Target, a virus protein from Alphaproteobacteria: MAAIALPENLDLKAAVPLKAALLARRGAPIEIEADQVRRFGGLCLQVLLAARKAWDHDGQSFSIKGPSEAFVETTRLFGAEKALLSAEFQGAES

Starting design, a 93-residue minibinder: SFETLTIKEFLKIKKAFEKILEIAEKKGLDKEVLKTAKKIYDFLFEGTEKYEIEEEELSVEEAIKLLKEFLFKFLDSKELKEALELIMKVAKQ

This is the structural model for those sequences.
Amino acid sequence: MAAIALPENLDLKAAVPLKAALLARRGAPIEIEADQVRRFGGLCLQVLLAARKAWDHDGQSFSIKGPSEAFVETTRLFGAEKALLSAEFQGAES
Amino acid sequence: SFETLTIKEFLKIKKAFEKILEIAEKKGLDKEVLKTAKKIYDFLFEGTEKYEIEEEELSVEEAIKLLKEFLFKFLDSKELKEALELIMKVAKQ
């Protein structure tokens, strides 16, 4: 089981290190702690969505734990809540 | 499968979005649709104001191409896709 704690600011500058951290842990189930997130920008959102698809392709579990209010609100705005916060995601869902 | 945008690519998409919003506003896109698109823009590009790139001026066609690539390649949001498609349709007219 791999783990990552998301920083307070998921802004433009956080995207490169976030992708690197995810790639370093690819190949195993992952838990992502999102309880400290206060700012959540579109590039980091794209990175997390891409990671979810990669983990799903690998058949490995991908979970985001304890998402902050800011994290949840952002995912709802962009229709990403099901993709990122669902306990079960295997391709298309109704 | 693990394809992501570079910062430069993302900021270029920001410029394309700005161009399309400007044109759609000038052409009288419905105020509520424009408000939704601007809200999406503000959330997507929050915190990018101090990051500028030198870019050539984009044509409408180039801006639409960039937004379509972003929409269909990297973002899986029905609301965002619908708003972007409508503003691009208006801007192209």

The site was largely helical. In the starting complex, binder Phe2 lay against target Lys19, Leu22, Leu23, Ala50, Ala51 and Ala54, while binder Glu3, Thr4 and Leu5 formed hydrogen bonds to target Gln46 or Lys19. Binder Ile7, Phe10, Thr48 and Tyr51 surrounded target Leu12, and the binder's second helix covered target Leu77 and Phe78. All structures and binding outcomes described here were computed, not measured. Every replacement was made in the binder, on the best design so far.

The Glu3→Arg, Thr4→Ile mutant had a lower predicted affinity than the starting design. Arg3 only grazed target Gln46 and Ala50, without the backbone hydrogen bond that Glu3 had made to the former. Ile4 preserved the packing of threonine but, having no hydroxyl, lost the bond to target Lys19. Either loss could have contributed.

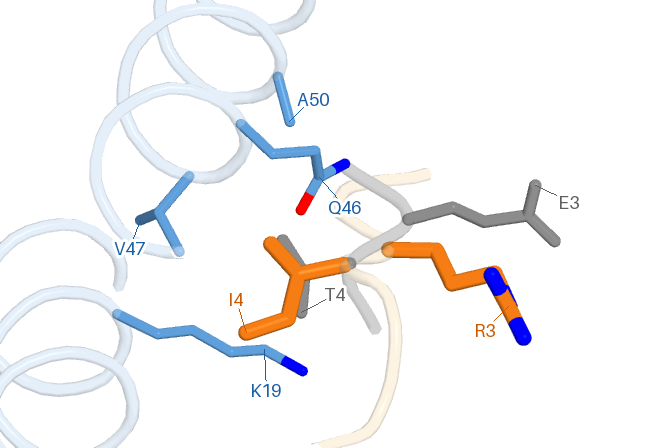
Thr4→Ile and Glu3→Arg beside target Lys19, Gln46, Val47 and Ala50, with old side chains gray, new ones orange and target residues blue. The close-ups each come from a single predicted structure, whose polar contacts are dashed; the text counts only contacts that most of the models share.

Thr48→Met with Leu75→Ile was predicted to give a poorer binder. Met48 rested on target Leu12 as threonine had, and Ile75 brushed target Phe78, which gained a backbone hydrogen bond with binder Asp76. Binder Phe10, however, lost contact with target Leu12, which may have outweighed that gain.

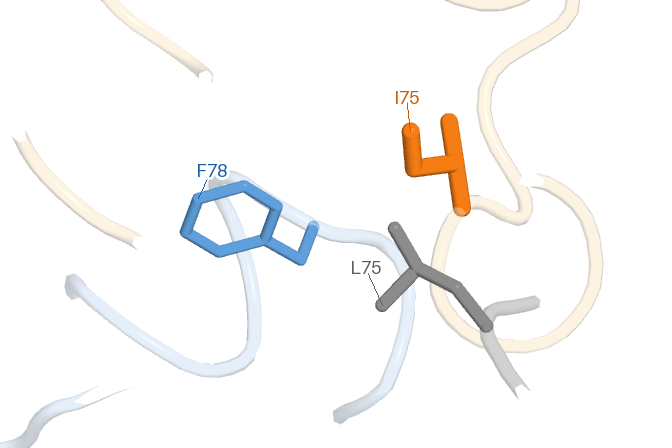
Leu75→Ile near target Phe78, with the old binder superposed on the new pose.

Comparison of Ile7→Arg, Phe10→Arg with the starting design gave a large predicted advantage to the latter. Both original residues had touched target Leu12, and Phe10 had also reached target Gly42 and Leu43. The mutant could not be placed reliably, plausibly because two charges were ill suited to this nonpolar patch.

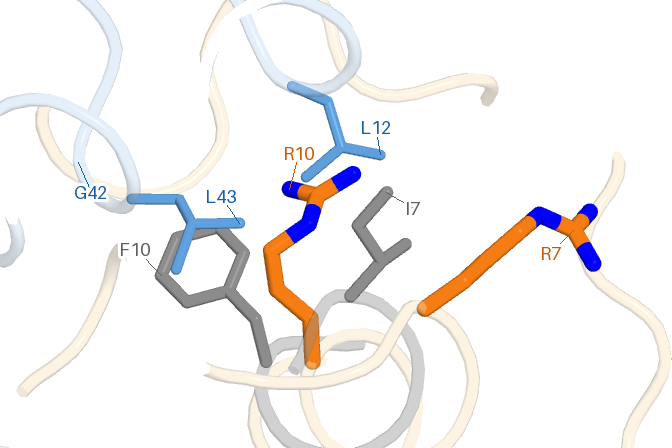
Phe10→Arg and Ile7→Arg, superposed on the earlier design's pose, with target Leu12, Gly42 and Leu43.

Phe2→Leu with Leu75→Pro was expected to improve binding, and this mutant became the best design so far. The smaller Leu2 held target Lys19, Leu22, Leu23 and Ala51 but relinquished Ala50 and Ala54. Binder Ser1 gained a backbone hydrogen bond to target Arg26, binder Glu3 a salt bridge with target Lys53, and binder Lys73 a contact with target Gln46. Neither residue at position 75 touched the target consistently, although proline may have stiffened the loop. The two contributions could not be separated.

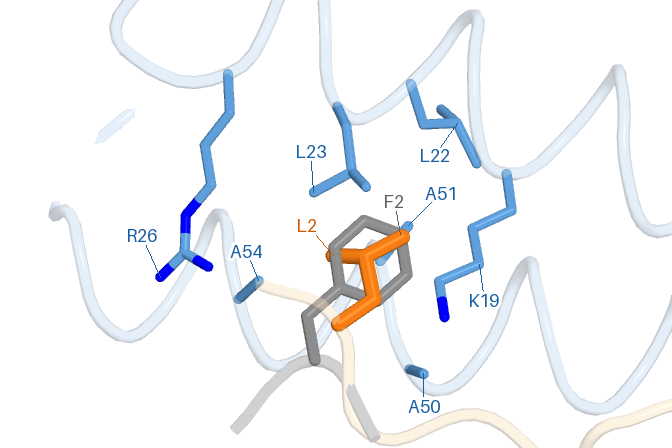
Phe2→Leu among target Lys19, Leu22, Leu23, Arg26, Ala50, Ala51 and Ala54.

According to the model, Phe43→Tyr with Leu44→His weakened the interface. Tyr43 stayed on target Leu77 and Phe78 but lacked the contact that Phe43 had by then made with target Thr74. His44 still touched target Gly42, but the hydrogen bond between their backbones was gone, suggesting that the polar ring fitted poorly where the chains approached closely.

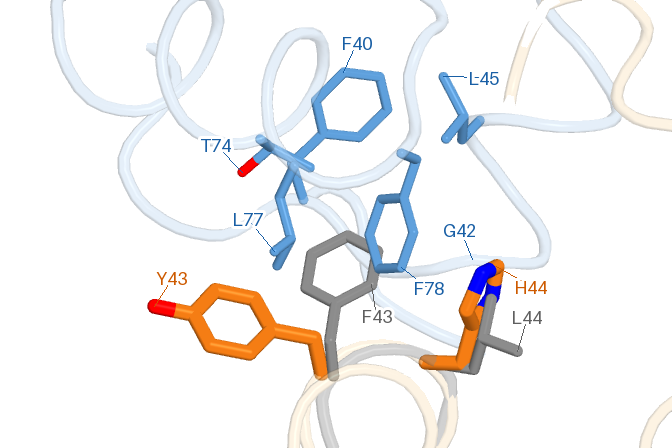
Phe43→Tyr and Leu44→His with target Phe40, Gly42, Leu45, Thr74, Leu77 and Phe78.

The computed affinity of the Thr4→Tyr, Phe74→Leu mutant appeared far lower than that of the best design so far. Thr4 had hydrogen-bonded to target Lys19 and lain against Val47, while binder Phe74 had covered target Leu45, Gln46 and Leu49. No dependable binding geometry emerged, so crowding by tyrosine and reduced coverage by leucine remained conjectures.

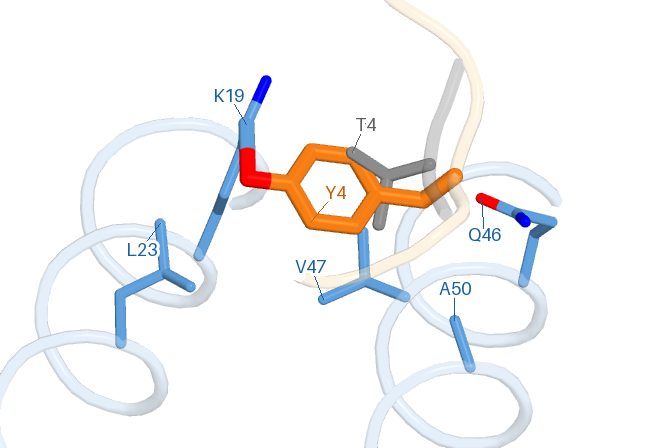
Thr4→Tyr with target Lys19, Leu23, Gln46, Val47 and Ala50.

Thr4→Gln with Ser77→Tyr was classed by prediction as a much worse binder. It removed two small residues that formed hydrogen bonds, Thr4 to target Lys19 and Ser77 to the backbone of target Phe78. Larger side chains may not have fitted at these positions, but the complex was too uncertain to reveal their contacts.

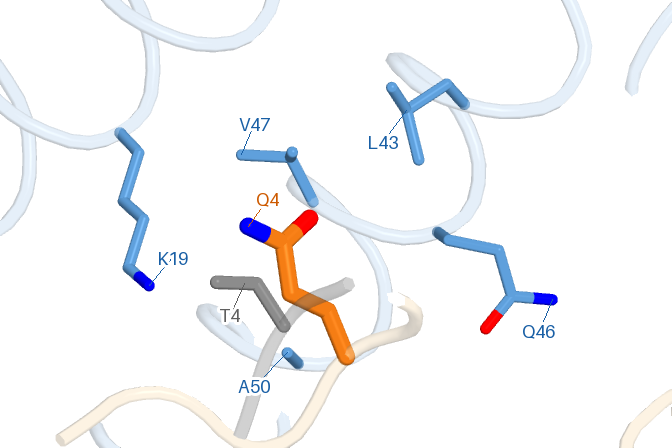
Thr4→Gln with target Lys19, Leu43, Gln46, Val47 and Ala50.

Set against the best design so far, Leu2→Phe with Leu5→Tyr roughly tied in predicted binding and was not retained. Phe2 added target Ala50, Ala54 and a backbone hydrogen bond to Lys19, while Tyr5 engaged target Gln46 as leucine had. These and other gains may have been offset by losses, including the links from binder Ser1 and Glu3 to target Arg26 and Lys53.

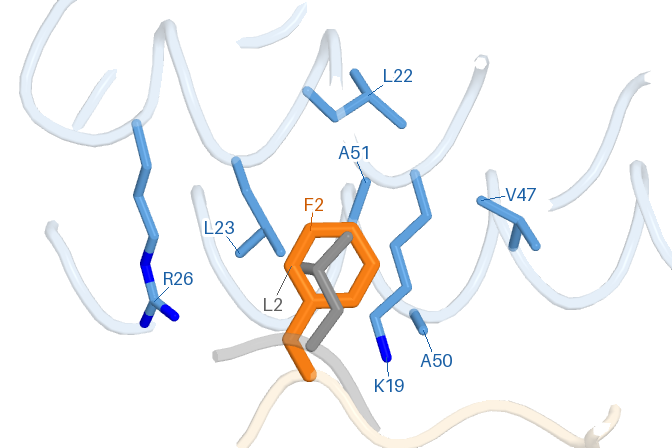
Leu2→Phe with target Lys19, Leu22, Leu23, Arg26, Val47, Ala50 and Ala51.

Phe43→Tyr with Leu44→Ala was expected to improve binding greatly, and both replacements were carried forward. Tyr43 kept the packing on target Thr74, Leu77 and Phe78 and added a hydrogen bond to target Glu73, a natural partner for its hydroxyl. Ala44 maintained both the backbone bond with target Gly42 and the contact with Phe78. Because the earlier Tyr43, His44 mutant differed only at position 44, alanine was clearly preferred to histidine there, perhaps because it let the helix settle closely. Its merit relative to leucine was not isolated.

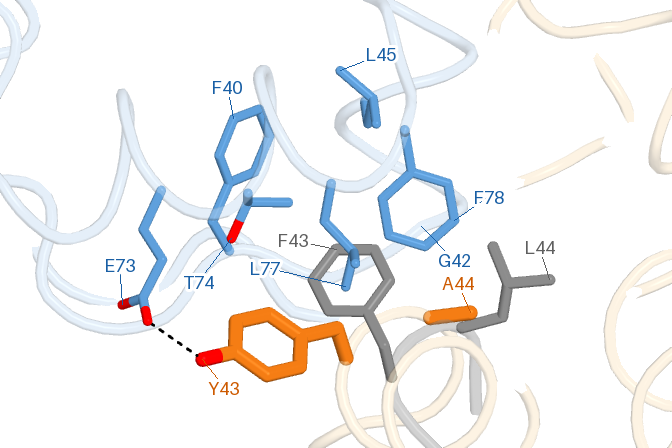
Phe43→Tyr and Leu44→Ala with target Phe40, Gly42, Leu45, Glu73, Thr74, Leu77 and Phe78.

In the model, Ala44→Asp with Pro75→Ser severely weakened the interface. Asp44 kept the contacts of alanine, and Ser75 gained a hydrogen bond to the backbone of target Phe78. Farther away, binder Glu3 and Leu5 lost their backbone bonds to target Gln46, and binder Leu11 left target Leu12. Holding a carboxylate against target Phe78 may have been costly, as may the loss of proline's rigidity.

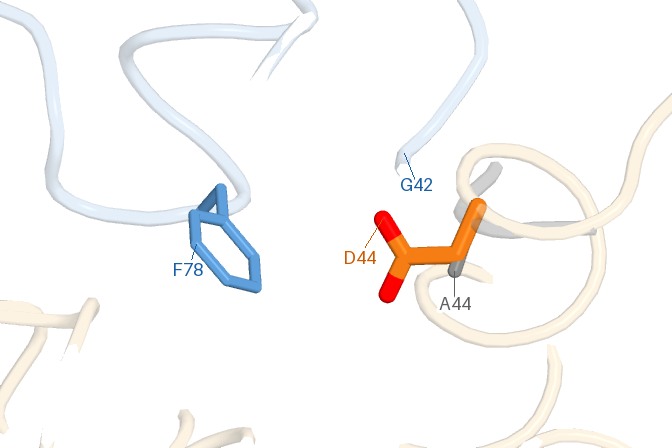
Ala44→Asp beside target Gly42 and Phe78.

For the Ile40→Leu, Phe74→Leu mutant, modelled affinity fell below that of the best design so far. Leu40 met target Leu77 and Phe78 just as isoleucine had. Leu74 kept target Phe78 but no longer reached Leu45 or Leu49, and binder Phe70 also parted from target Phe78. The smaller side chain at position 74 was thus the likelier cause.

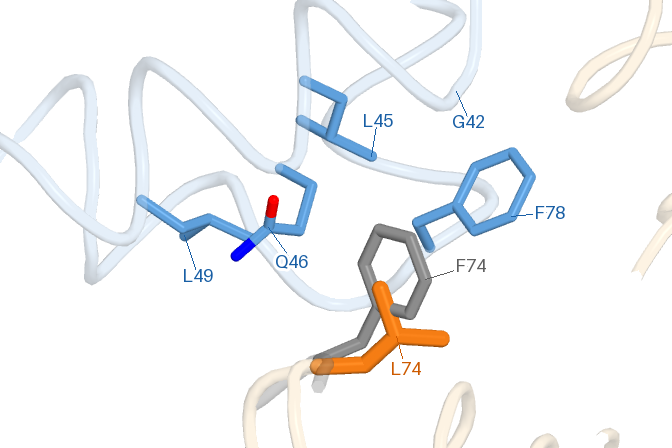
Phe74→Leu with target Gly42, Leu45, Gln46, Leu49 and Phe78.

Ile40→Val with Lys73→Arg was predicted to be roughly neutral and was not adopted. Val40 still contacted target Leu77 and Phe78, and Arg73 still lay along target Gln46, consistent with the conservative nature of both replacements. Binder Tyr51 lost its contact with target Lys13 at no evident cost.

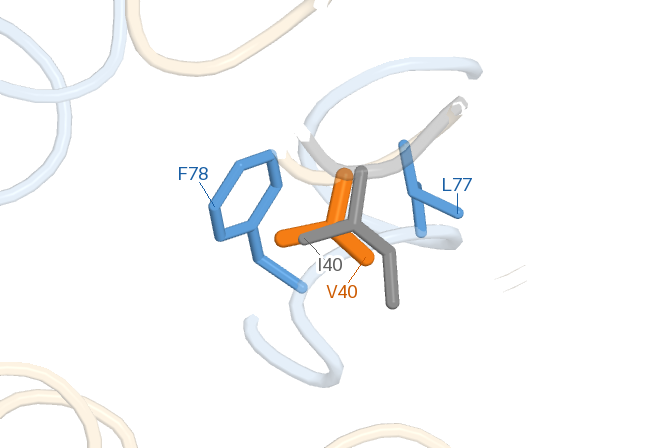
Ile40→Val beside target Leu77 and Phe78.

Between Ile7→Phe, Tyr43→His and the best design so far, the computed advantage lay heavily with the latter. Phe7 remained on target Leu12. The shorter His43 retained target Leu77 and Phe78 but lost Thr74 and the hydrogen bond to Glu73. Reduced coverage offered one explanation, although the added bulk at position 7 could also have mattered.

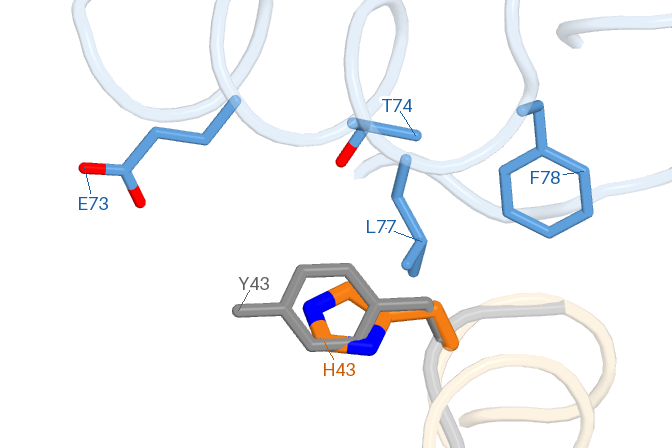
Tyr43→His with target Glu73, Thr74, Leu77 and Phe78.

Ser1→Gln with Tyr43→Lys was expected to leave binding about unchanged, and neither was kept. Gln1 preserved the backbone bond to target Arg26 and added contact with Leu23. Lys43 lost target Glu73 but still spanned Thr74, Leu77 and Phe78, presumably through its long aliphatic chain. The salt bridge between binder Glu46 and target Arg39 also disappeared. The tyrosine hydrogen bond therefore seemed dispensable, unless Gln1 compensated for it.

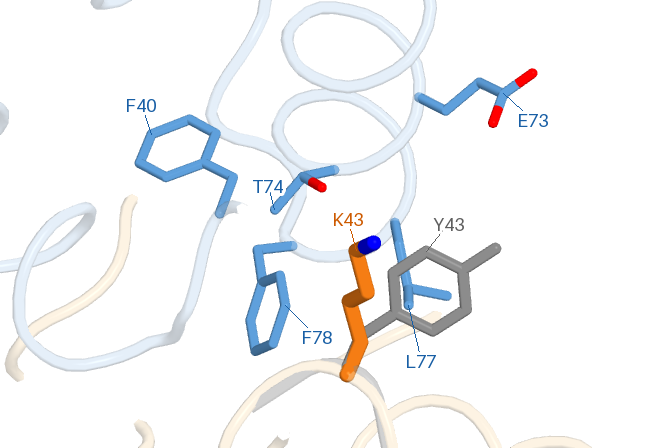
Tyr43→Lys with target Phe40, Glu73, Thr74, Leu77 and Phe78.

Modelling indicated that Glu3→Ile with Thr48→Phe greatly weakened the interface. Ile3 kept the backbone bond to target Gln46, and Phe48 extended from target Leu12 onto Asp11 and Leu43. Meanwhile, binder Phe10 and Tyr51 lost target Leu12 and Lys13, respectively. The new ring may have displaced its neighbors, though removal of the charge at position 3 could not be discounted.

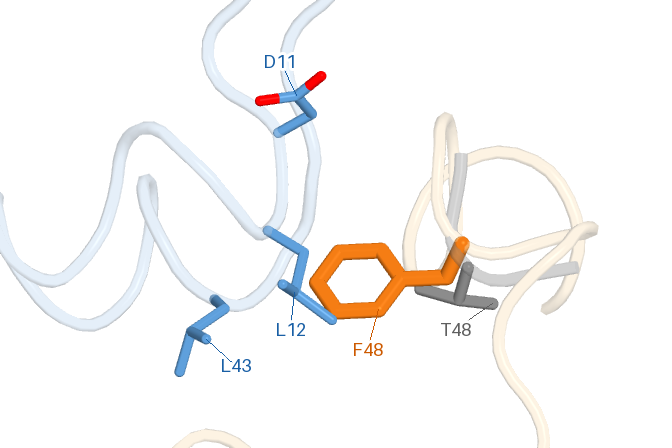
Thr48→Phe with target Asp11, Leu12 and Leu43.

The Leu2→Phe, Leu5→Phe mutant showed higher predicted affinity than the best design so far and succeeded it. Phe2 kept every contact of leucine and added target Val47 and a backbone hydrogen bond to Lys19. Phe5 engaged target Gln46 as before, now joined by binder Thr4, while binder Ser1 lost its bond to target Arg26. Fuller nonpolar packing may have helped. Phe2 had only tied when paired with Tyr5, however, so any benefit seemed to depend on position 5 or on the intervening replacements at 43 and 44.

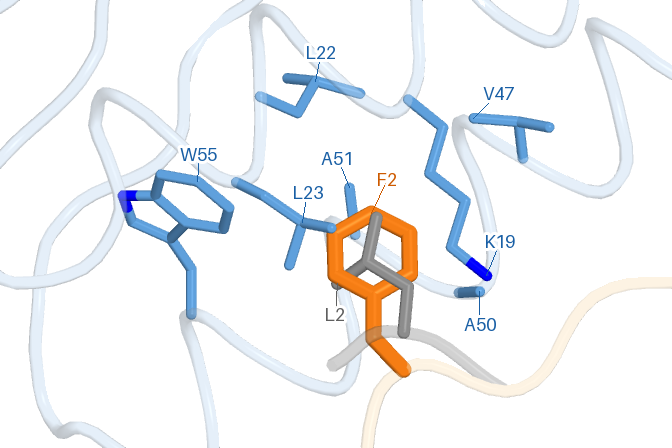
Leu2→Phe with target Lys19, Leu22, Leu23, Val47, Ala50, Ala51 and Trp55.

Leu11→Tyr with Tyr43→Asn was, by prediction, probably a worse binder. Leu11 had touched target Leu12, whereas Tyr11 found no stable partner. Asn43, like histidine, retained target Leu77 and Phe78 but lost Glu73 and Thr74. A new salt bridge between binder Lys50 and target Asp11 apparently did not make up the difference.

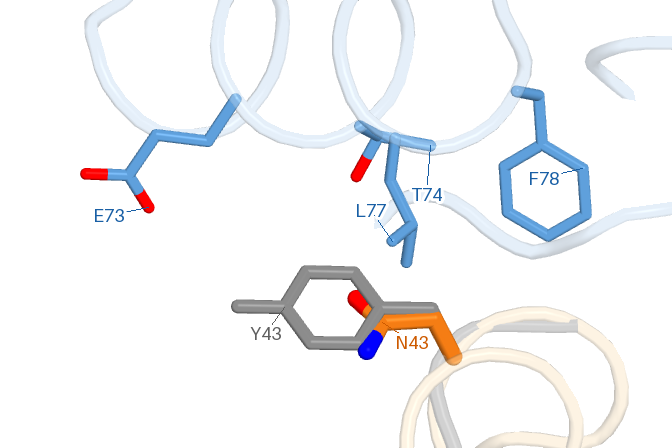
Tyr43→Asn with target Glu73, Thr74, Leu77 and Phe78.

The best design overall was the Leu2→Phe, Leu5→Phe mutant. With its original Phe2 restored, it differed from the start by Leu5→Phe, Phe43→Tyr, Leu44→Ala and Leu75→Pro. It was predicted to bind far better than the starting design, through a confidently modelled interface.

Final sequence: SFETFTIKEFLKIKKAFEKILEIAEKKGLDKEVLKTAKKIYDYAFEGTEKYEIEEEELSVEEAIKLLKEFLFKFPDSKELKEALELIMKVAKQ

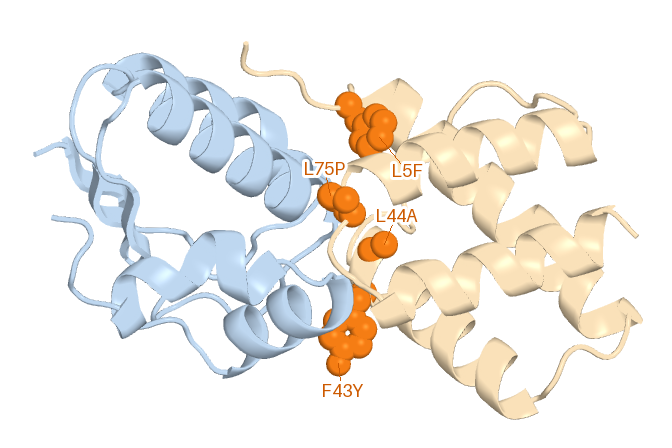
The whole final complex, with the target pale blue, the binder pale orange and side chains that differ from the start as orange spheres.

Taken together, and allowing that replacements came in pairs, the predictions favored fitted nonpolar packing supported by backbone hydrogen bonds. In the binder's N-terminal loop, they favored phenylalanine or leucine at position 2 against target Leu22, Leu23 and Ala51, a small hydrogen-bonding threonine at 4 facing target Lys19, and backbone bonds from 3 and 5 to target Gln46. Around target Leu12, they favored hydrophobic residues at binder positions 7, 10 and 11 and a compact one at 48. Over target Leu77 and Phe78, the preferred binder had isoleucine or valine at 40, a side chain at 43 long enough to reach target Thr74, such as tyrosine or lysine, and alanine at 44 with its backbone bonded to target Gly42. Binder Phe74, followed by proline, covered target Leu45 and Leu49. The predictions disfavored mutants with arginine at 7 and 10, larger residues at 4 or 48, histidine or asparagine at 43, histidine or aspartate at 44, or leucine at 74.